Scientist: A phenylalanine juts from a helix in the middle of this site, on an NlpC family cell wall-associated hydrolase from Glaciimonas. We have a 65-residue minibinder to set against it.

The target is: MNSHVPPSATGNEIVFYSLGLIDTNYRFGGKNPEAGLDCSGMVSYVFKQAVGLNVNGSAAMIAQQGREVPVSELRPGDLVFFNTMNKPFSHVGIYIGDGRFINAPSTNGKVRIDRLETKYYAQRFESVRRYFD

The starting binder is: QSKMFQLMLKILMKLLARYIRVQEEEDDDDEEYDEEDRVLNSSLPFLISFVIENMAEELERMRRQ

Co-folded model of the target and the binder:
């Protein structure tokens, strides 16, 4: 019986810290919620808070630090990467389950939830990377 | 007291407050929502269930010690 794949406690912690950031203001180069966050800054903050990992840099640099996993193995707490600026690995979000991810897009100025299946993101999706186990 | 449980509770309270507000606004004919709010609002049942299930598991972990 393999219906009891245990949930990843680390993945869940990453999700809960990211949920706590919904509605935080976006700020280019932002690294802390009080001043505002950008997409990679949000990830760096969450990983430091949840697991004590220093996952720093641009979205592309963060991608290099993680292990690529197949989309079929996507789990809450994994990072999802997109090409939103005609540049590989230019946007990053945190997968929270149910086809949804949390990210800090510059267009609306706030940390928010988006869906992977939305045409915009589905067309730009590049990779899933995992930073825990 | 678990730091994780305190975070879960904080998140649950925010989600429930939003859920109640959304239910009241859906009763108003003139209310208007943007696309980003629609994704969050549609996620509320999933998110609330997810948080409650994890809080129950965390309480059980705390009781075992």
């Amino acid at each position: 019986m393999n219906s009891h794949v245990p949930p990843s406690a680390t993945g869940n912690e990453i999700v809960f810290y990211s949920l706590g950031l919904i509605d935080t203001n976006y700020r280019f180069g932002g690294k802390n919620p009080e001043a505002g966050l950008d997409c990679s800054g949000m990830v760096s903050y969450v990983f430091k808070q949840a697991v004590g990992l220093n996952v720093n840099g641009s979205a592309a640099m963060i991608a290099q630090q993680g292990r690529e996993v197949p989309v079929s193995e996507l789990r809450p707490g994994d990072l999802v990467f997109f090409n939103t600026m005609n540049k590989p690995f230019s946007h990053v979000g945190i997968y929270i389950g149910d086809g949804r991810f949390i990210n800090a897009p510059s267009t609306n100025g706030k940390v928010r939830i988006d869906r992977l299946e939305t045409k915009y993101y589905a067309q730009r999706f590049e990779s899933v990377r995992r930073y825990f186990d | 007291q678990s730091k994780m449980f305190q975070l879960m509770l904080k998140i649950l309270m925010k989600l429930l407050a939003r859920y109640i507000r959304v239910q009241e606004e859906e009763d108003d004919d003139d209310e208007e929502y943007d696309e980003e709010d629609r994704v969050l609002n549609s996620s509320l049942p999933f998110l609330i269930s997810f948080v409650i299930e994890n809080m129950a598991e965390e309480l059980e972990r705390m009781r075992r010690q």

How does the binder sit?

Colleague: Its two helices meet around that phenylalanine, the target's F16, and the second also reaches strands bearing target I96, R100 and I113. All structures and outcomes here come from computation, with nothing measured experimentally. Each mutant is compared with the baseline, the best design up to that point.

Scientist: What does F46→H do, in the binder's second helix?

Colleague: Predicted affinity decreases. F46 lies across target I96, G97 and D98, whereas histidine keeps only D98, adding a hydrogen bond to it. Binder R18 gains a salt bridge to target D23, but binder S42 loses its hydrogen bond to target R100. The new polar contacts apparently cannot repay those losses.

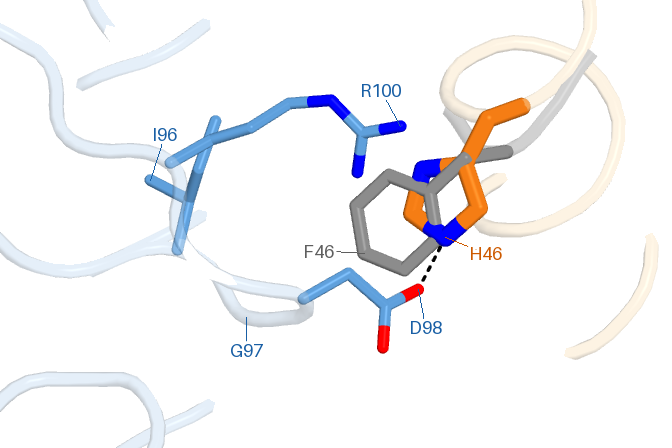
F46→H beside target I96, G97, D98 and R100, with the old side chain gray, the new one orange and target residues blue. Dashes in these pictures mark polar contacts in a single prediction; the description keeps to bonds found in a majority of the models.

Scientist: And M8→F, in the first helix?

Colleague: It underperforms in silico. Both side chains touch target F16, while binder M4 loses contact with target E13. A rigid ring may fit here less comfortably than flexible methionine.

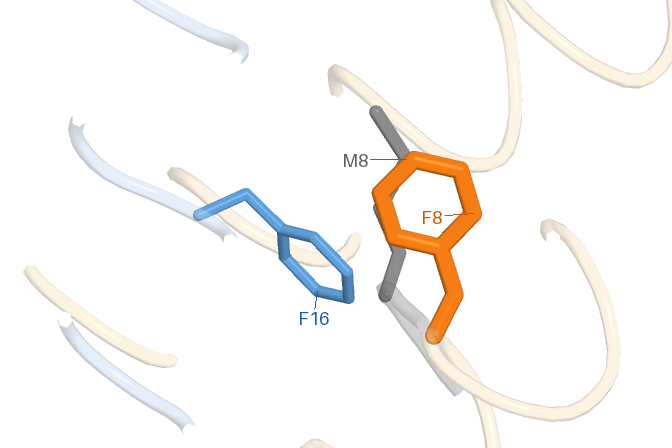
M8→F next to target F16.

Scientist: What about D37→E, in the second helix?

Colleague: That is predicted to improve binding, and it joins the baseline. Neither residue makes a steady target contact. Glutamate generally suits helices better than aspartate, so the benefit could lie within the binder.

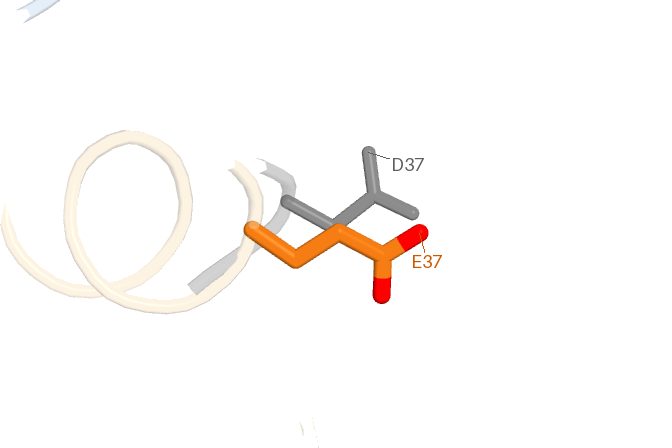
D37→E, with no target residue close enough to draw.

Scientist: How does I11→V fare, in the first helix?

Colleague: It is expected to hurt. Isoleucine reaches target F16, L19 and G20, and valine retains only L19. Binder L40 picks up target I22, but that seemingly does not offset the shorter reach.

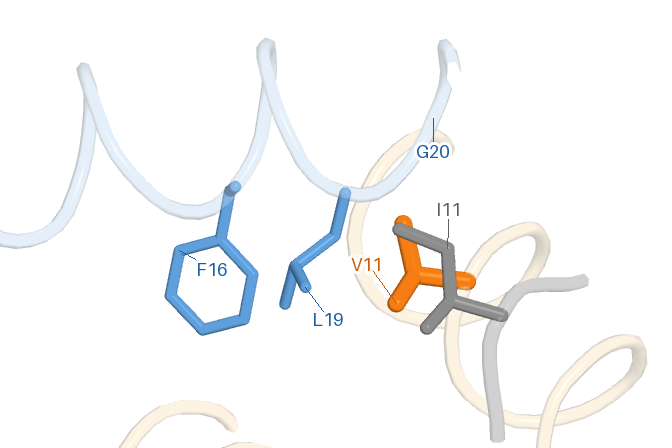
I11→V with target F16, L19 and G20.

Scientist: Back at position 8, what about M8→T?

Colleague: Predicted affinity decreases sharply. Threonine still touches target F16, so the contacts alone don't explain it. Considering the phenylalanine mutant too, I would infer a preference for a long, pliable, nonpolar chain.

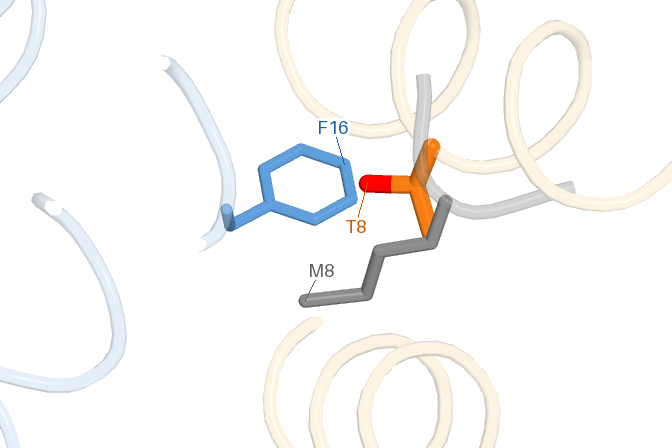
M8→T next to target F16.

Scientist: What happens with S42→A, in the second helix?

Colleague: The change is predicted to impair binding. Serine's hydrogen bond to target R100 goes, and alanine only grazes that arginine. Binder L47 also loses target L19. The hydroxyl probably helps hold this helix in place.

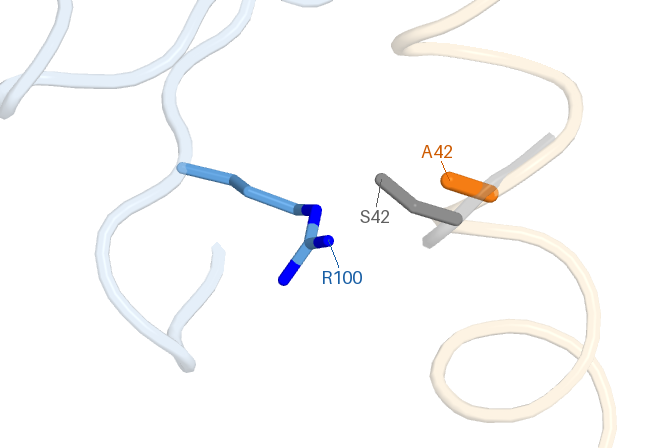
S42→A beside target R100.

Scientist: And F46→Y?

Colleague: This mutant outperforms the baseline in silico and replaces it. Tyrosine preserves the ring's contacts with target I96, G97 and D98 and adds a hydrogen bond to the I96 backbone. Unlike histidine, it gains a polar partner without surrendering coverage, which likely explains the difference.

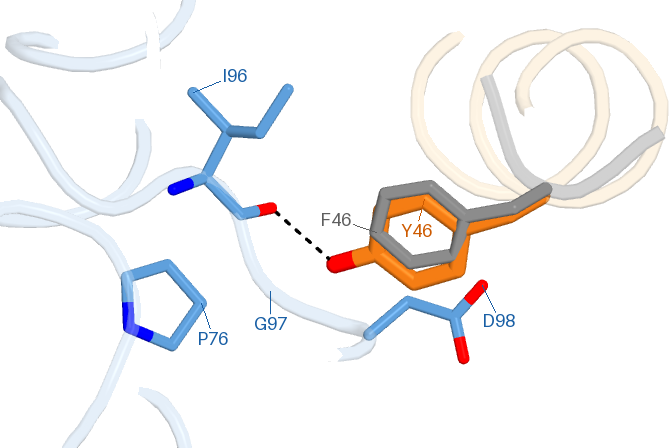
F46→Y with target P76, I96, G97 and D98.

Scientist: Next door, what does L47→Y do?

Colleague: It is expected to hurt badly. Leucine rests against target L19, but with tyrosine the binder has no reliably predicted placement, so its contacts are unknown. The bigger ring may simply lack room.

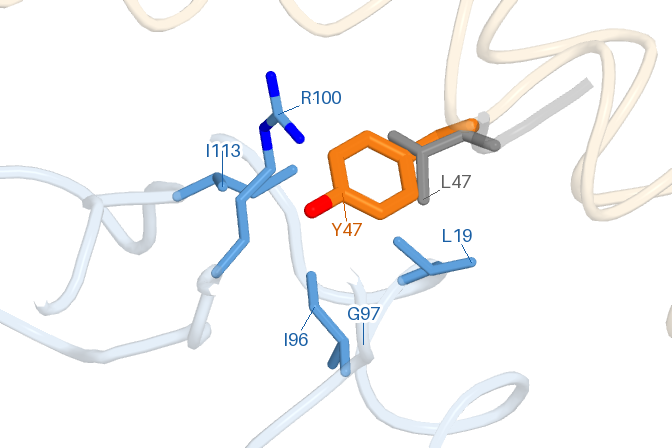
L47→Y with target L19, I96, G97, R100 and I113.

Scientist: What about E24→R in the first helix together with D34→T in the loop?

Colleague: Predicted affinity increases, and both are carried forward. Neither position steadily touches the target, before or after. The pair reduces the negative charge of a very acidic stretch, which might ease repulsion within the binder, but neither change can be credited alone.

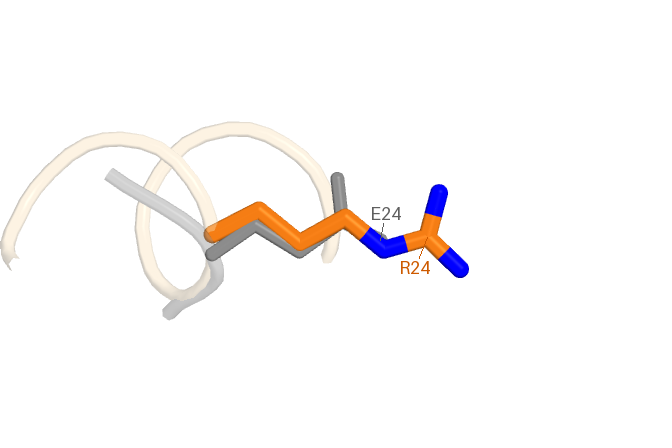
E24→R, with no target residue near enough to show.

Scientist: How about L40→Y, in the second helix?

Colleague: Predicted binding is essentially unchanged, so leucine stays. In this baseline it only brushes target I113, while tyrosine lies against both I22 and I113. More contact does not automatically make a better design.

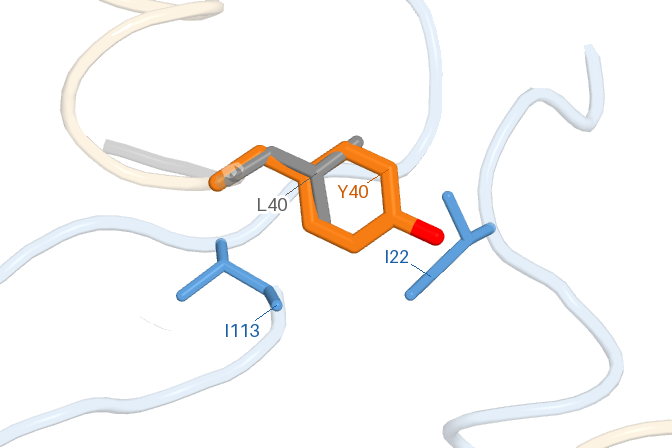
L40→Y with target I22 and I113.

Scientist: And N54→S, farther along that helix?

Colleague: It underperforms in silico. Asparagine hydrogen-bonds to target N12 and touches both N12 and F16. Serine keeps only F16, presumably being too short to reach the polar partner.

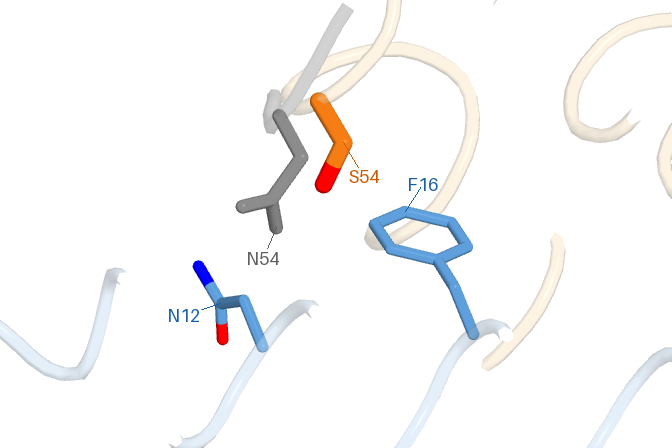
N54→S with target N12 and F16.

Scientist: What comes of combining L40→M and Y46→F?

Colleague: Together they are predicted to impair binding. Methionine skims target I113 much as leucine does. Phenylalanine still covers target I96, G97 and D98 but cannot make the backbone hydrogen bond. The earlier comparison at position 46 points to that loss, though methionine may contribute.

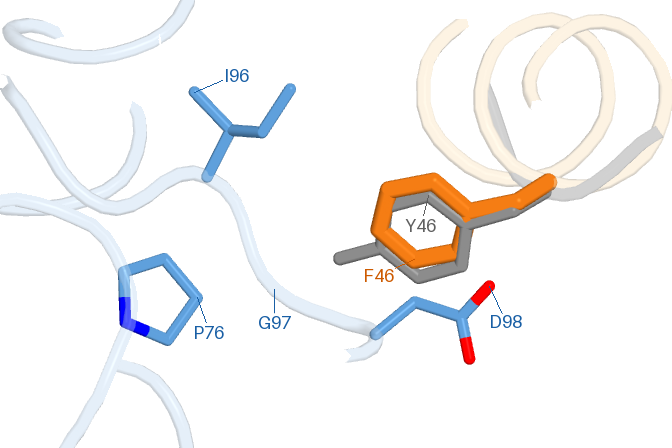
Y46→F with target P76, I96, G97 and D98.

Scientist: What does M4→N do, early in the first helix?

Colleague: Predicted affinity falls. Methionine stretches along target E13, F16 and Y17, while asparagine offers just a hydrogen bond to E13. That looks a poor exchange for nonpolar contact with the aromatic rings.

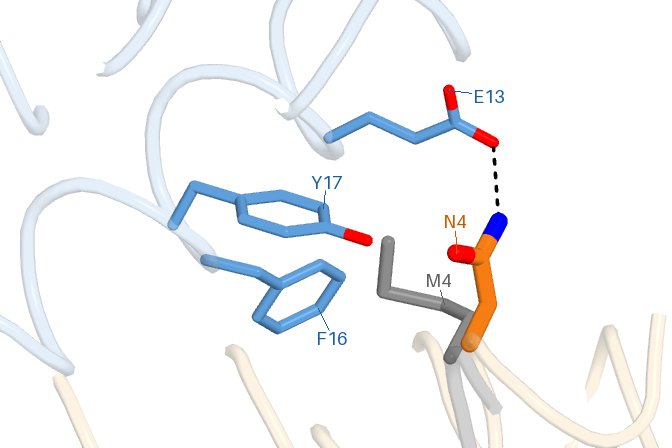
M4→N with target E13, F16 and Y17.

Scientist: And M4→K with F50→V, which is in the second helix?

Colleague: The mutant underperforms by a wide margin in silico. Lysine forms a salt bridge with target E13 but abandons F16 and Y17. F50 sits against target N12, V15 and F16, whereas valine only grazes V15 and L19. Nearby, binder L47 shifts from target L19 to I113, V51 loses target F16, and N54 loses its hydrogen bond to target N12. Stripping the packing around F16 is the likely cause, though the changes' shares cannot be separated.

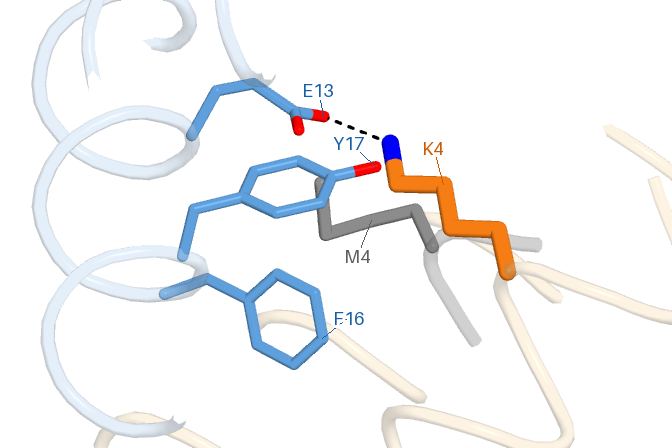
M4→K with target E13, F16 and Y17.

Scientist: What about S42→W?

Colleague: It is expected to hurt. Tryptophan loses the hydrogen bond to target R100 and hardly meets that residue, although binder L40 gains target I22. With both a smaller and a larger replacement faring worse, serine's hydroxyl seems to be what matters.

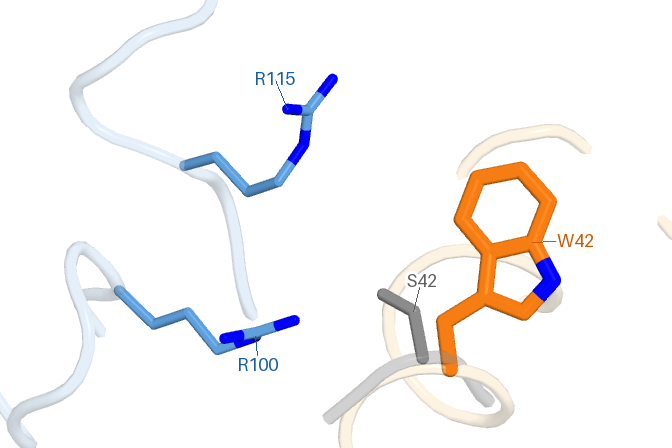
S42→W with target R100 and R115.

Scientist: How does I11→V do on the present baseline?

Colleague: Predicted affinity decreases again. Isoleucine here touches target F16 and L19, and valine only L19. Losing F16 is common to both backgrounds, which strengthens that explanation.

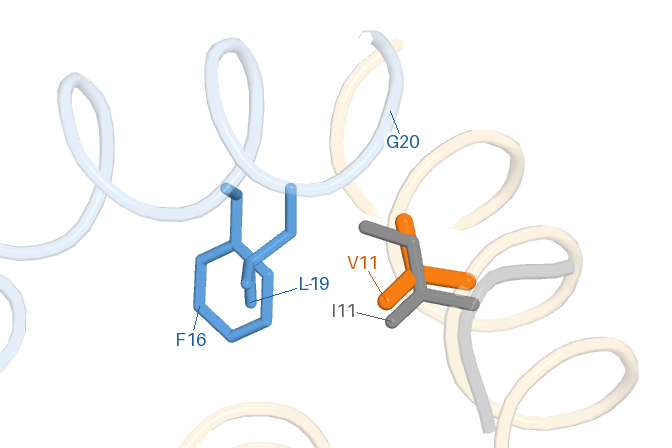
I11→V with target F16, L19 and G20.

Scientist: And V39→F, in the second helix?

Colleague: That is predicted to impair binding severely. Valine nestles against target I113 and D114, while phenylalanine leaves I113 and lies against D114 and R115. The ring is probably too bulky for valine's spot and ends up among charged residues.

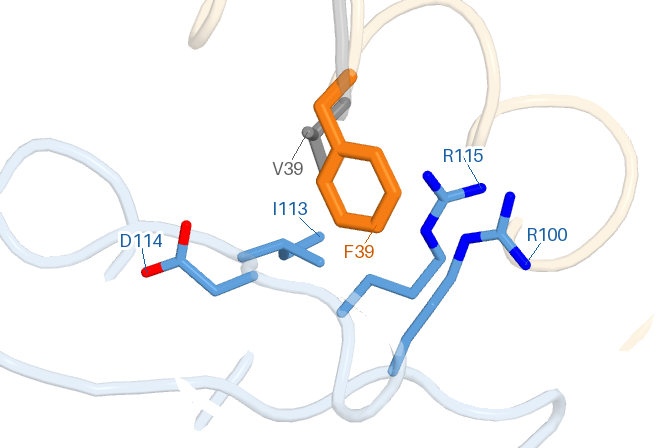
V39→F with target R100, I113, D114 and R115.

Scientist: What does V51→T do, in the same helix?

Colleague: It is expected to help, and it is kept. Threonine resembles valine in shape and touches target F16 just as valine does. The contacts offer no explanation for the gain.

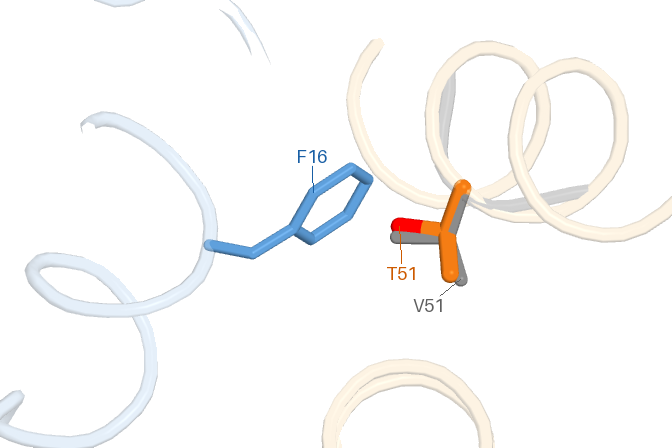
V51→T next to target F16.

Scientist: Which design comes out best overall?

Colleague: The one carrying E24→R, D34→T, D37→E, F46→Y and V51→T. It far outperforms the start in silico, and its interface is predicted with confidence.

Its sequence is: QSKMFQLMLKILMKLLARYIRVQREEDDDDEEYTEEERVLNSSLPYLISFTIENMAEELERMRRQ

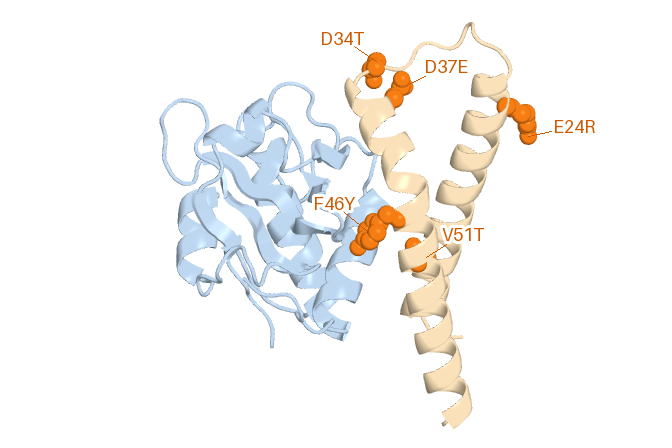
The final complex, with the target pale blue, the binder pale orange and side chains that differ from the start as orange spheres.

Scientist: So what does this target want from a binder?

Colleague: The predictions favor nonpolar cover around target F16, Y17 and L19: methionines at binder positions 4 and 8, isoleucine at 11 and leucine at 47. L7 and F50 belong to that cluster too, though neither is changed on its own here, and threonine suits position 51.

Around the cluster, they favor well-placed hydrogen bonds: binder N54 to target N12, S42 and the untested S43 to target R100, and Y46 to the backbone of target I96. Compact valine at 39 fits against target I113. Away from the interface, glutamate at 37 and a less acidic pair at 24 and 34 are expected to help.

They disfavor large rings at 8, 39, 42 and 47, shorter side chains at 8, 11 and 54, and trading broad packing for a polar contact at 4 or 46.